# Fitting a helical minibinder to a RelE/ParE toxin

A tyrosine sits on a loop just past the end of a helix, offering a broad aromatic ring to pack against. Around it, the site mixes nonpolar side chains, loop backbone and several arginines. This surface belongs to our target, a RelE/ParE family toxin from a type II toxin-antitoxin system of Alphaproteobacteria.

Target sequence: MKLRYTLRAATELEEVLSFIDERSPQGARSVKSRIQAVTALLLRYPQAGHPTSKSGIRRMIVYPYPYLIFYRVTETEIVIHGVRHSARRPSSSKPGK

The starting minibinder, 63 residues long: SISKETFIAMVFRILQGQLEAGKNLEEALEYFENHVDEYAGRPVSPERKQLAKKLAREMYAAQ

Computed backbone of the complex, before any changes:
């Protein structure tokens, strides 16, 4: 099974990483590394992400960072459709990094 | 009885819920240990519990 980004998702990833890099270059590297690890997990377990209201689209949090990966599973590919910041939630304690 | 594939799918649903609730690995493992038999509707074998712990570590750690 192969990993592919749509053009939109690749643009969103670049925008997310640039936004973080402006504030913390080290933070951008950490988030990028975590996204790569999460997408590798999805290749082994395509159903790991939570279903969304959009048919066929799943979401996966890039723990511990407040970012979501939106993806679709085909017979041969994991297709990343989006990389977006998640809404902040006061539901649990989260020490800064 | 529950198939391995069905068990794995159940584990992903539980773990994704923990991730989205902002739980760390230790909290997710504790939650899973305390509730897995209930989710499965029967006692879960030690082998399947170890598989679930492996999946949790992979979803959280990938460090």
């Amino acid at each position: 099974m192969k990993l592919r980004y749509t053009l939109r998702a690749a643009t969103e990833l670049e925008e997310v990483l640039s936004f973080i890099d402006e504030r913390s270059p080290q933070g951008a590297r950490s988030v990028k590394s975590r996204i790569q690890a999460v997408t590798a997990l999805l290749l082994r377990y395509p159903q790991a992400g939570h279903p969304t209201s959009k048919s066929g689209i799943r979401r996966m949090i890039v723990y511990p960072y407040p970012y979501l990966i939106f993806y679709r599973v085909t017979e041969t590919e994991i297709v990343i459709h989006g990389v977006r910041h998640s809404a902040r939630r006061p539901s649990s304690s989260k020490p800064g990094k | 009885s529950i198939s391995k594939e069905t068990f794995i799918a159940m584990v992903f649903r539980i773990l994704q819920g923990q991730l989205e609730a902002g739980k760390n690995l230790e909290e997710a493992l504790e939650y899973f240990e305390n509730h897995v038999d209930e989710y499965a509707g029967r006692p879960v074998s030690p082998e399947r519990k170890q598989l679930a712990k492996k999946l949790a570590r992979e979803m959280y750690a990938a460090q």

All structures and binding changes here come from computation, not from measurement. Each design mutates the best binder so far, called the incumbent, and is compared with it.

## The contact faces of helices 1 and 3

At the start, the binder's helix 1 presents F12, Q16, L19 and E20 to the target, while helix 3 presents L55, E58, M59 and Y60.

Does the E58->I design still hold onto the target as well as the starting binder?

Result: No, it is predicted to hold on far less well. The binder's E58 forms a salt bridge with target R44, and with isoleucine there, no reliable bound structure emerges. Losing the charge pair is a likely cause.

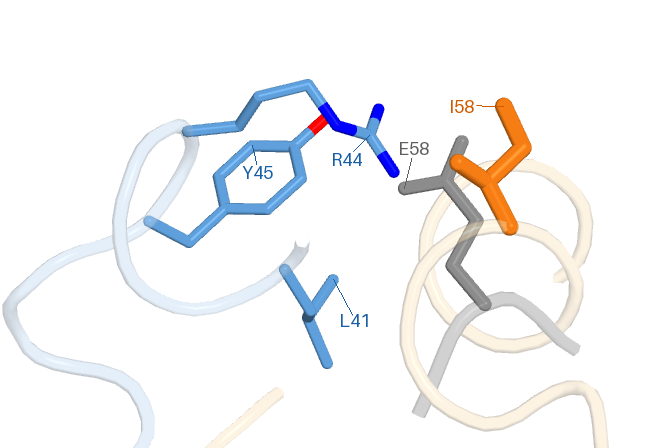
E58->I overlaid on the earlier pose, with the old side chain gray, the new one orange, and target L41, R44 and Y45 blue. In every panel, a dashed line is a polar contact in that particular model; the text follows the consensus of the predictions, so the two can differ.

Is the F12->I design a poorer binder than the incumbent?

Result: Yes, a far poorer one in the prediction. The binder's F12 rests against target Y45 and A48, whereas the mutant cannot be placed with confidence. A shorter, branched side chain probably cannot cover the same surface as a flat ring.

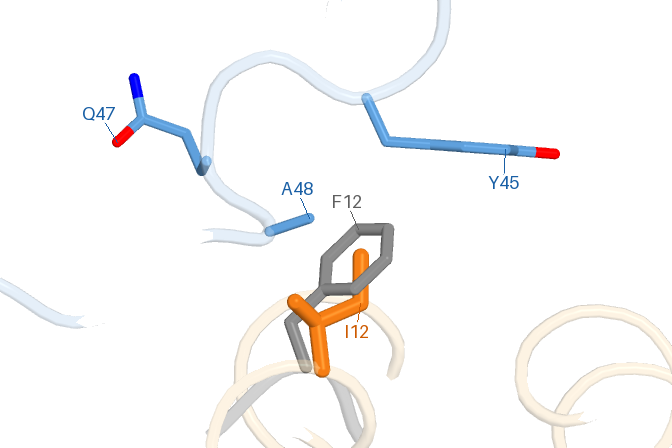
F12->I overlaid on the earlier pose, beside target Y45, Q47 and A48.

Consider Q16->R. Does it raise, lower or preserve binding?

Result: It lowers predicted binding sharply. The binder's Q16 lies against target H50, and arginine leaves the pose uncertain. A longer, positive side chain may be hard to accommodate near target R59.

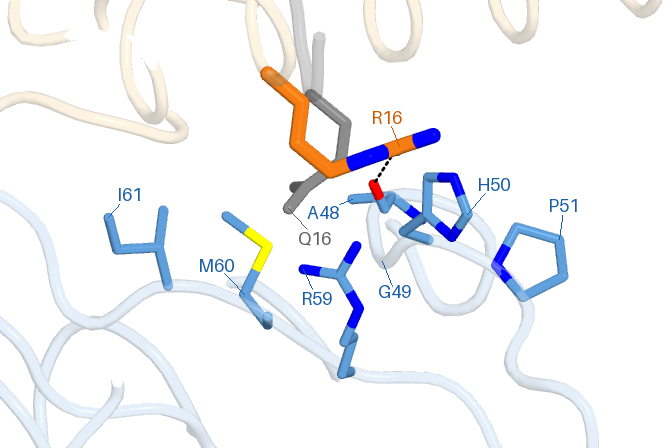
Q16->R with target H50, R59, M60 and I61.

Do F12->M and K23->R together disrupt association with the target?

Result: Yes, modelled association is severely disrupted. Methionine replaces the binder ring that meets target Y45 and A48, while arginine replaces a loop lysine that only grazes target Y63. The ring is the likelier loss, but two mutations and no dependable pose leave the blame unassigned.

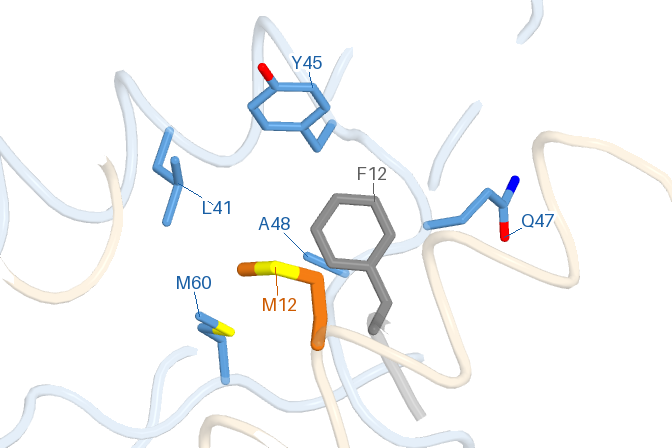
F12->M among target L41, Y45, A48 and M60.

## The binder's loops and the middle of helix 1

With A61->Y, does the binder hold on as well as before?

Result: Yes, about as well, according to the prediction. Position 61 lies in the binder's C-terminal loop, where alanine and tyrosine alike only brush target R34. The added ring finds no new partner, and the incumbent stays.

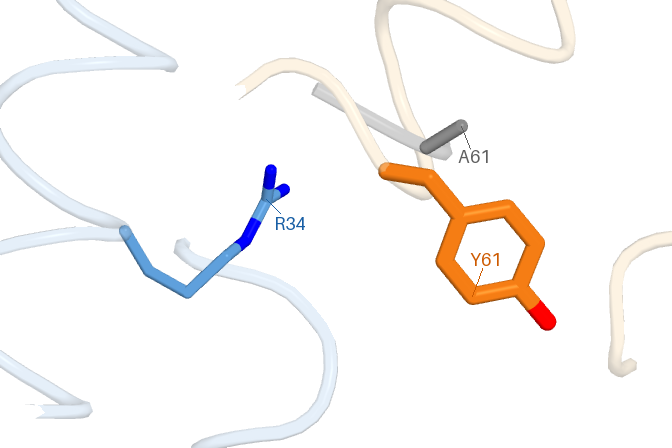
A61->Y near target R34.

Is the F12->K design a weaker binder than the incumbent?

Result: Yes, it is expected to be much weaker. No trustworthy pose shows where the lysine goes. The binder's phenylalanine covers target Y45 and A48, a largely nonpolar patch that probably suits a flexible, charged chain poorly.

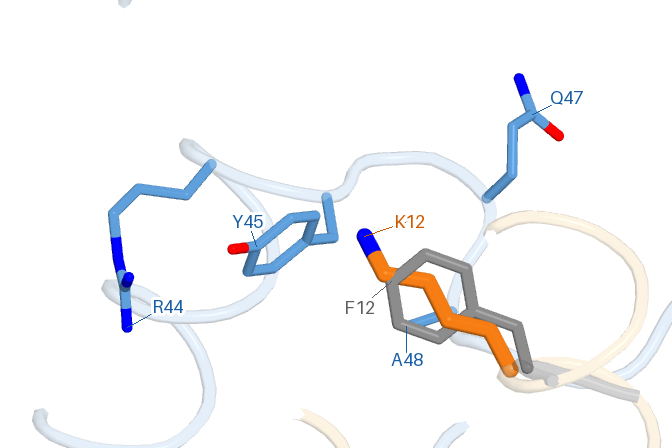
F12->K overlaid on the earlier pose, near target R44, Y45 and A48.

Consider N24->T. Does it strengthen, weaken or preserve binding?

Result: It strengthens predicted binding greatly, and this design becomes the incumbent. Both residues, in a binder loop, make only glancing contact with target Y63, but the whole pose shifts. Binder R13 gains hydrogen bonds to the backbone of target Q47 and A48, and binder F12 trades target Y45 for L41. Binder L19 and L55 lose their packing against target I61 and Y45, respectively.

The benefit seems indirect. Threonine may alter how the loop positions helix 1, though its own contacts do not explain the shift.

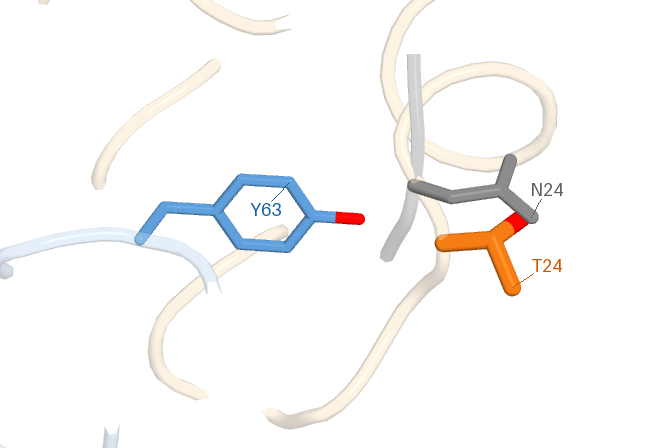
N24->T near target Y63.

Does R13->K disrupt the binder's association with the target?

Result: Yes, computed association suffers badly. Binder R13 packs against target A48 and G49 and hydrogen bonds to that loop's backbone, despite the like charge of target R58 nearby. Lysine merely skims target H50, and binder F12 slips from target L41 back to Y45. Since the charge is unchanged, arginine's reach and flat, hydrogen-donating tip are probably what matter.

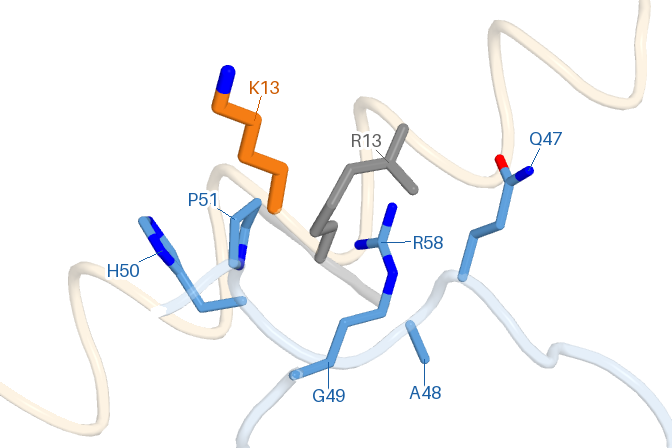
R13->K with target Q47, A48, G49, H50 and R58.

## Around the target's Y45

Does the E5->F design keep as good a hold on the target as the incumbent?

Result: Yes, its predicted hold is about the same. E5, early in the binder's helix 1, hardly reaches target R44 and Y45. Phenylalanine settles against target Y45 and P46, while binder R13 loses its packing with target G49. The extra contact brings no clear benefit, and the mutation is not kept.

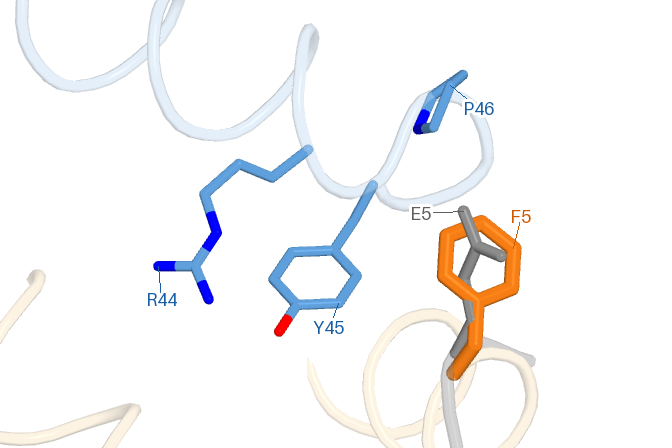
E5->F beside target R44, Y45 and P46.

Is the L55->P design a poorer binder than the incumbent?

Result: Yes, it is modelled as far poorer. Proline packs against target Y45, which the binder's leucine now only grazes, but binder R13 loses contacts with target A48 and G49. Proline cannot donate a helical backbone hydrogen bond, so it may distort helix 3 and unsettle the wider interface.

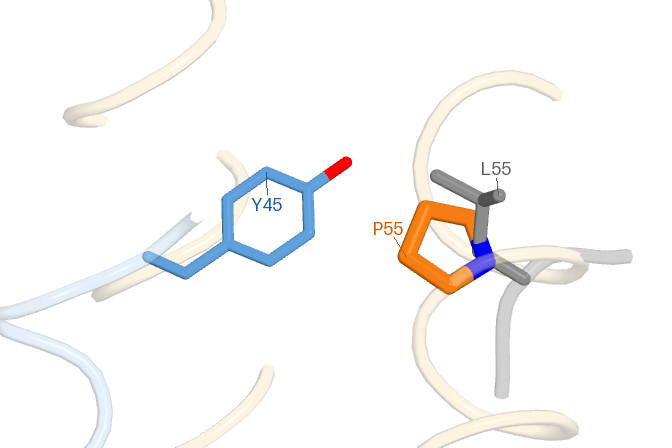
L55->P next to target Y45.

## The target's strand and the loop beyond it

Consider Q16->E. Does binding rise, fall or stay level?

Result: Predicted binding falls steeply. In the incumbent, binder Q16 nestles against target H50, M60 and I61 and hydrogen bonds to the I61 backbone. Glutamate still touches I61 and gains a salt bridge with target R59, but the pose shifts and binder R13 loses its bonds to target Q47 and A48. Glutamate lacks glutamine's hydrogen-donating amide, and the new charge pair apparently cannot compensate.

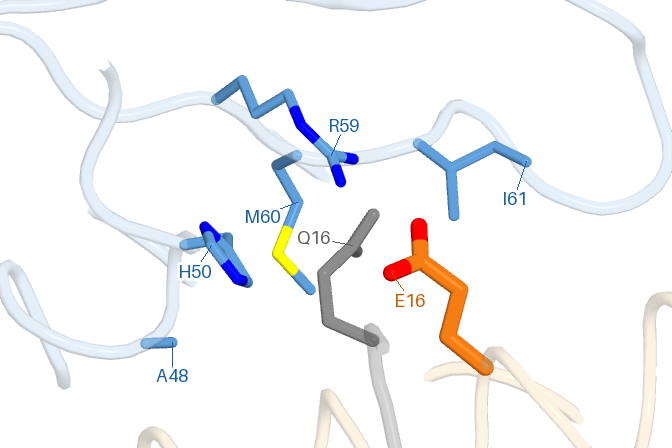
Q16->E with target H50, R59, M60 and I61.

Does Y60->I disrupt association with the target?

Result: Yes, association is predicted to weaken. Both side chains reach from the binder's helix 3 to target Y63, and the mutant adds a backbone hydrogen bond to target R34. Elsewhere, binder E58 regains a salt bridge with target R44, but binder R13 lets go of target Q47 and A48. The tyrosine ring may help seat the binder so that helix 1 meets that loop.

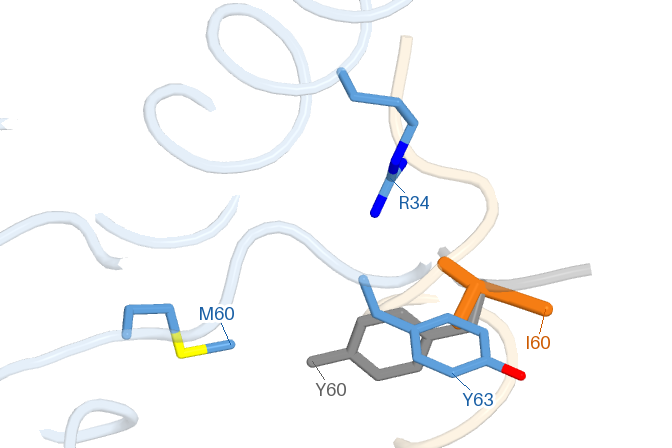
Y60->I with target R34, M60 and Y63.

## Along helix 1 and out to the tail

With both A9->L and Q16->K, does the binder hold on as well as before?

Result: No, its computed hold is far weaker, and its placement is uncertain. In the incumbent, binder A9 sits against target Q47, and binder Q16 bonds to the backbone of target I61. Leucine may crowd the first contact and lysine may fit the second poorly, but this design cannot separate the two.

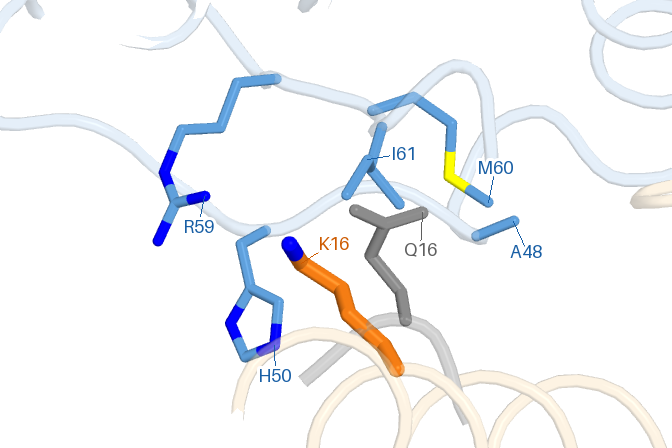
Q16->K with target H50, R59, M60 and I61.

Is the E5->K design a poorer binder than the incumbent?

Result: No, it is predicted to be a better binder, and K5 is carried forward with T24. The lysine lies against target Y45, which glutamate scarcely touches. Phenylalanine here also adds packing and removes the negative charge, without benefit, so those changes alone seem insufficient. Lysine's positive charge might interact favorably with the tyrosine ring.

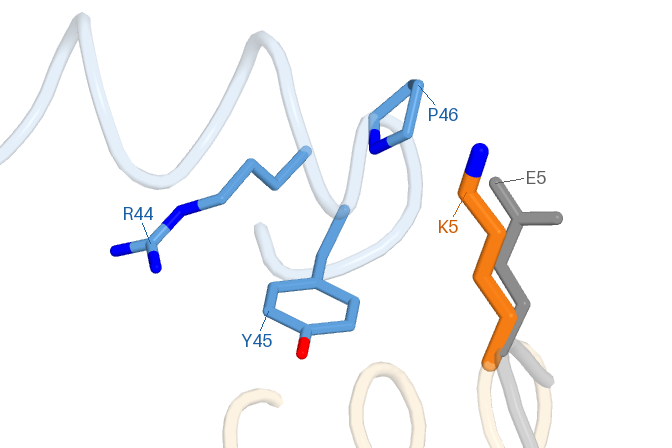
E5->K beside target R44, Y45 and P46.

Consider G17->A together with Q63->W. Do they raise, lower or preserve binding?

Result: They raise predicted binding, and both join the incumbent. At the binder's C-terminus, glutamine contacts target R34, while the broader tryptophan reaches both R34 and P64. Binder position 17 only brushes target H50 either way, though alanine may steady helix 1.

Nearby, binder R13 trades its backbone hydrogen bond with target A48 for one with H50, binder Q16 gains one to the target's A48 backbone, and binder E20 loses some packing. Either mutation, or both, could account for the gain.

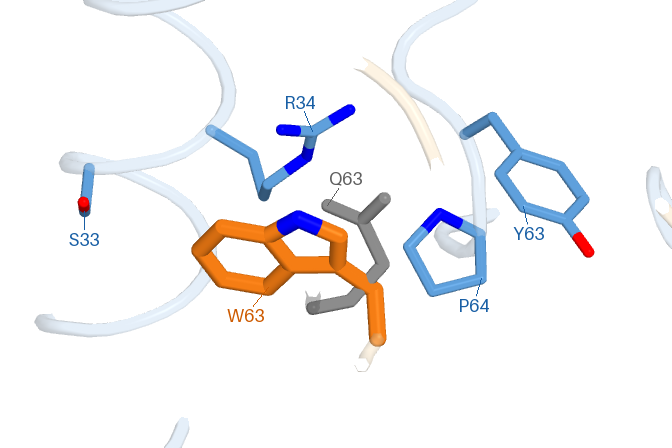
Q63->W with target R34, Y63 and P64.

Do F12->I and M59->E together disrupt association?

Result: Yes, predicted association is much weaker. Binder I12 keeps the contacts with target L41 and A48 and adds Y45 and M60. Binder E59 forms salt bridges with target R34 and R44 but gives up methionine's packing against A37 and V38. Binder Q16 and L19 also lose packing with target I61. Putting a charge on a nonpolar patch may cost more than the bridges repay, although F12->I was already damaging alone in the starting binder.

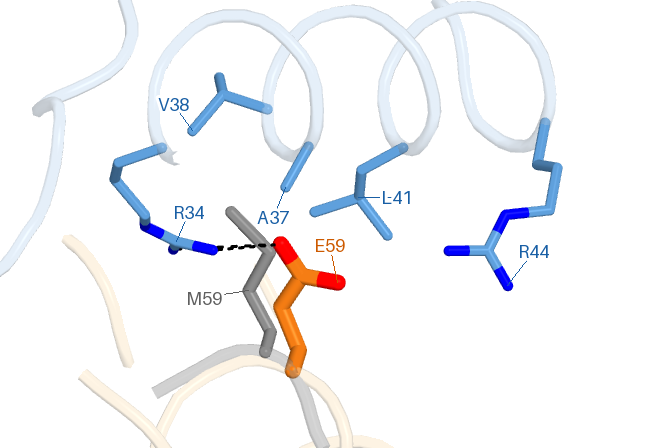
M59->E among target R34, A37, V38, L41 and R44.

Does a design carrying F12->E and W63->Q hold on as well as the incumbent?

Result: No, it is expected to hold on far less well, and no convincing bound arrangement appears. The binder loses one ring against target L41 and A48 and another against target R34 and P64. Glutamate probably suits the first, nonpolar patch badly, but the paired change does not isolate its effect.

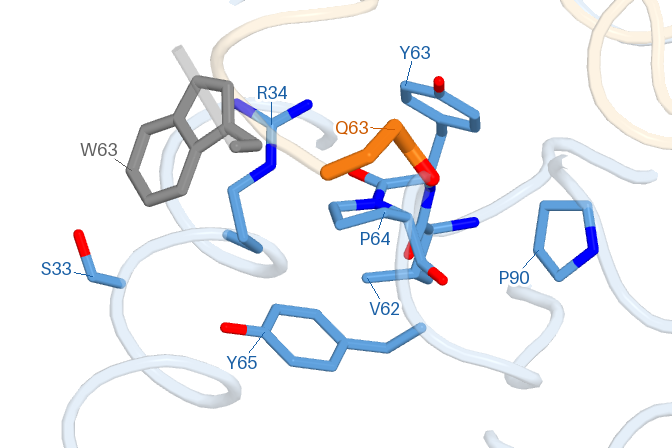
W63->Q overlaid on the earlier pose, near target R34, Y63 and P64.

## The whole interface

The best design carries E5->K, G17->A, N24->T and Q63->W, and is predicted to bind far better than the start, with a confidently modelled interface.

Final sequence: SISKKTFIAMVFRILQAQLEAGKTLEEALEYFENHVDEYAGRPVSPERKQLAKKLAREMYAAW

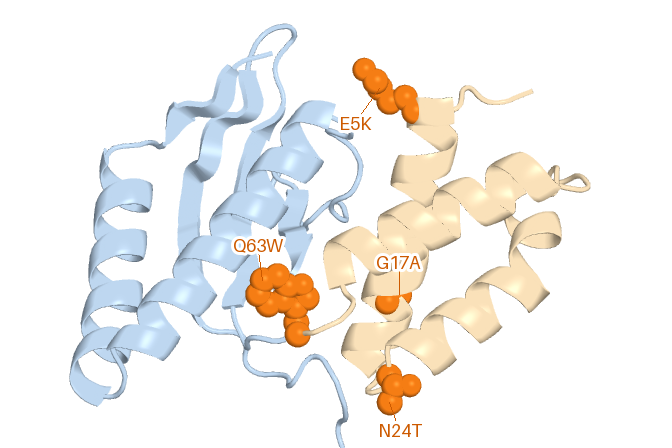
The final complex, with the target pale blue, the binder pale orange, and side chains that differ from the start as orange spheres.

On the binder's helix 1, the predictions favor phenylalanine at 12 against target L41 and A48, with arginine at 13 and glutamine at 16 hydrogen bonding to the target's backbone. Lysine is preferred at 5, beside target Y45. Binder L19 packs against target I61 and Y63, and binder E20 pairs with target R59, though neither position is varied here.

Elsewhere on the binder, they favor threonine at loop position 24 and tyrosine at 60 against target Y63. Paired mutations give more tentative support to alanine at 17, a nonpolar methionine at 59 against the target's helix, and tryptophan at 63. Glutamate at 58 matters in the starting pose, although its salt bridge is not among the final contacts.

The predictions argue against replacing the binder's ring at 12, placing a charge at 16, substituting lysine at 13 or putting proline at 55. Above all, they disfavor new salt bridges or packing that come at the expense of helix 1's hydrogen bonds to the target's backbone.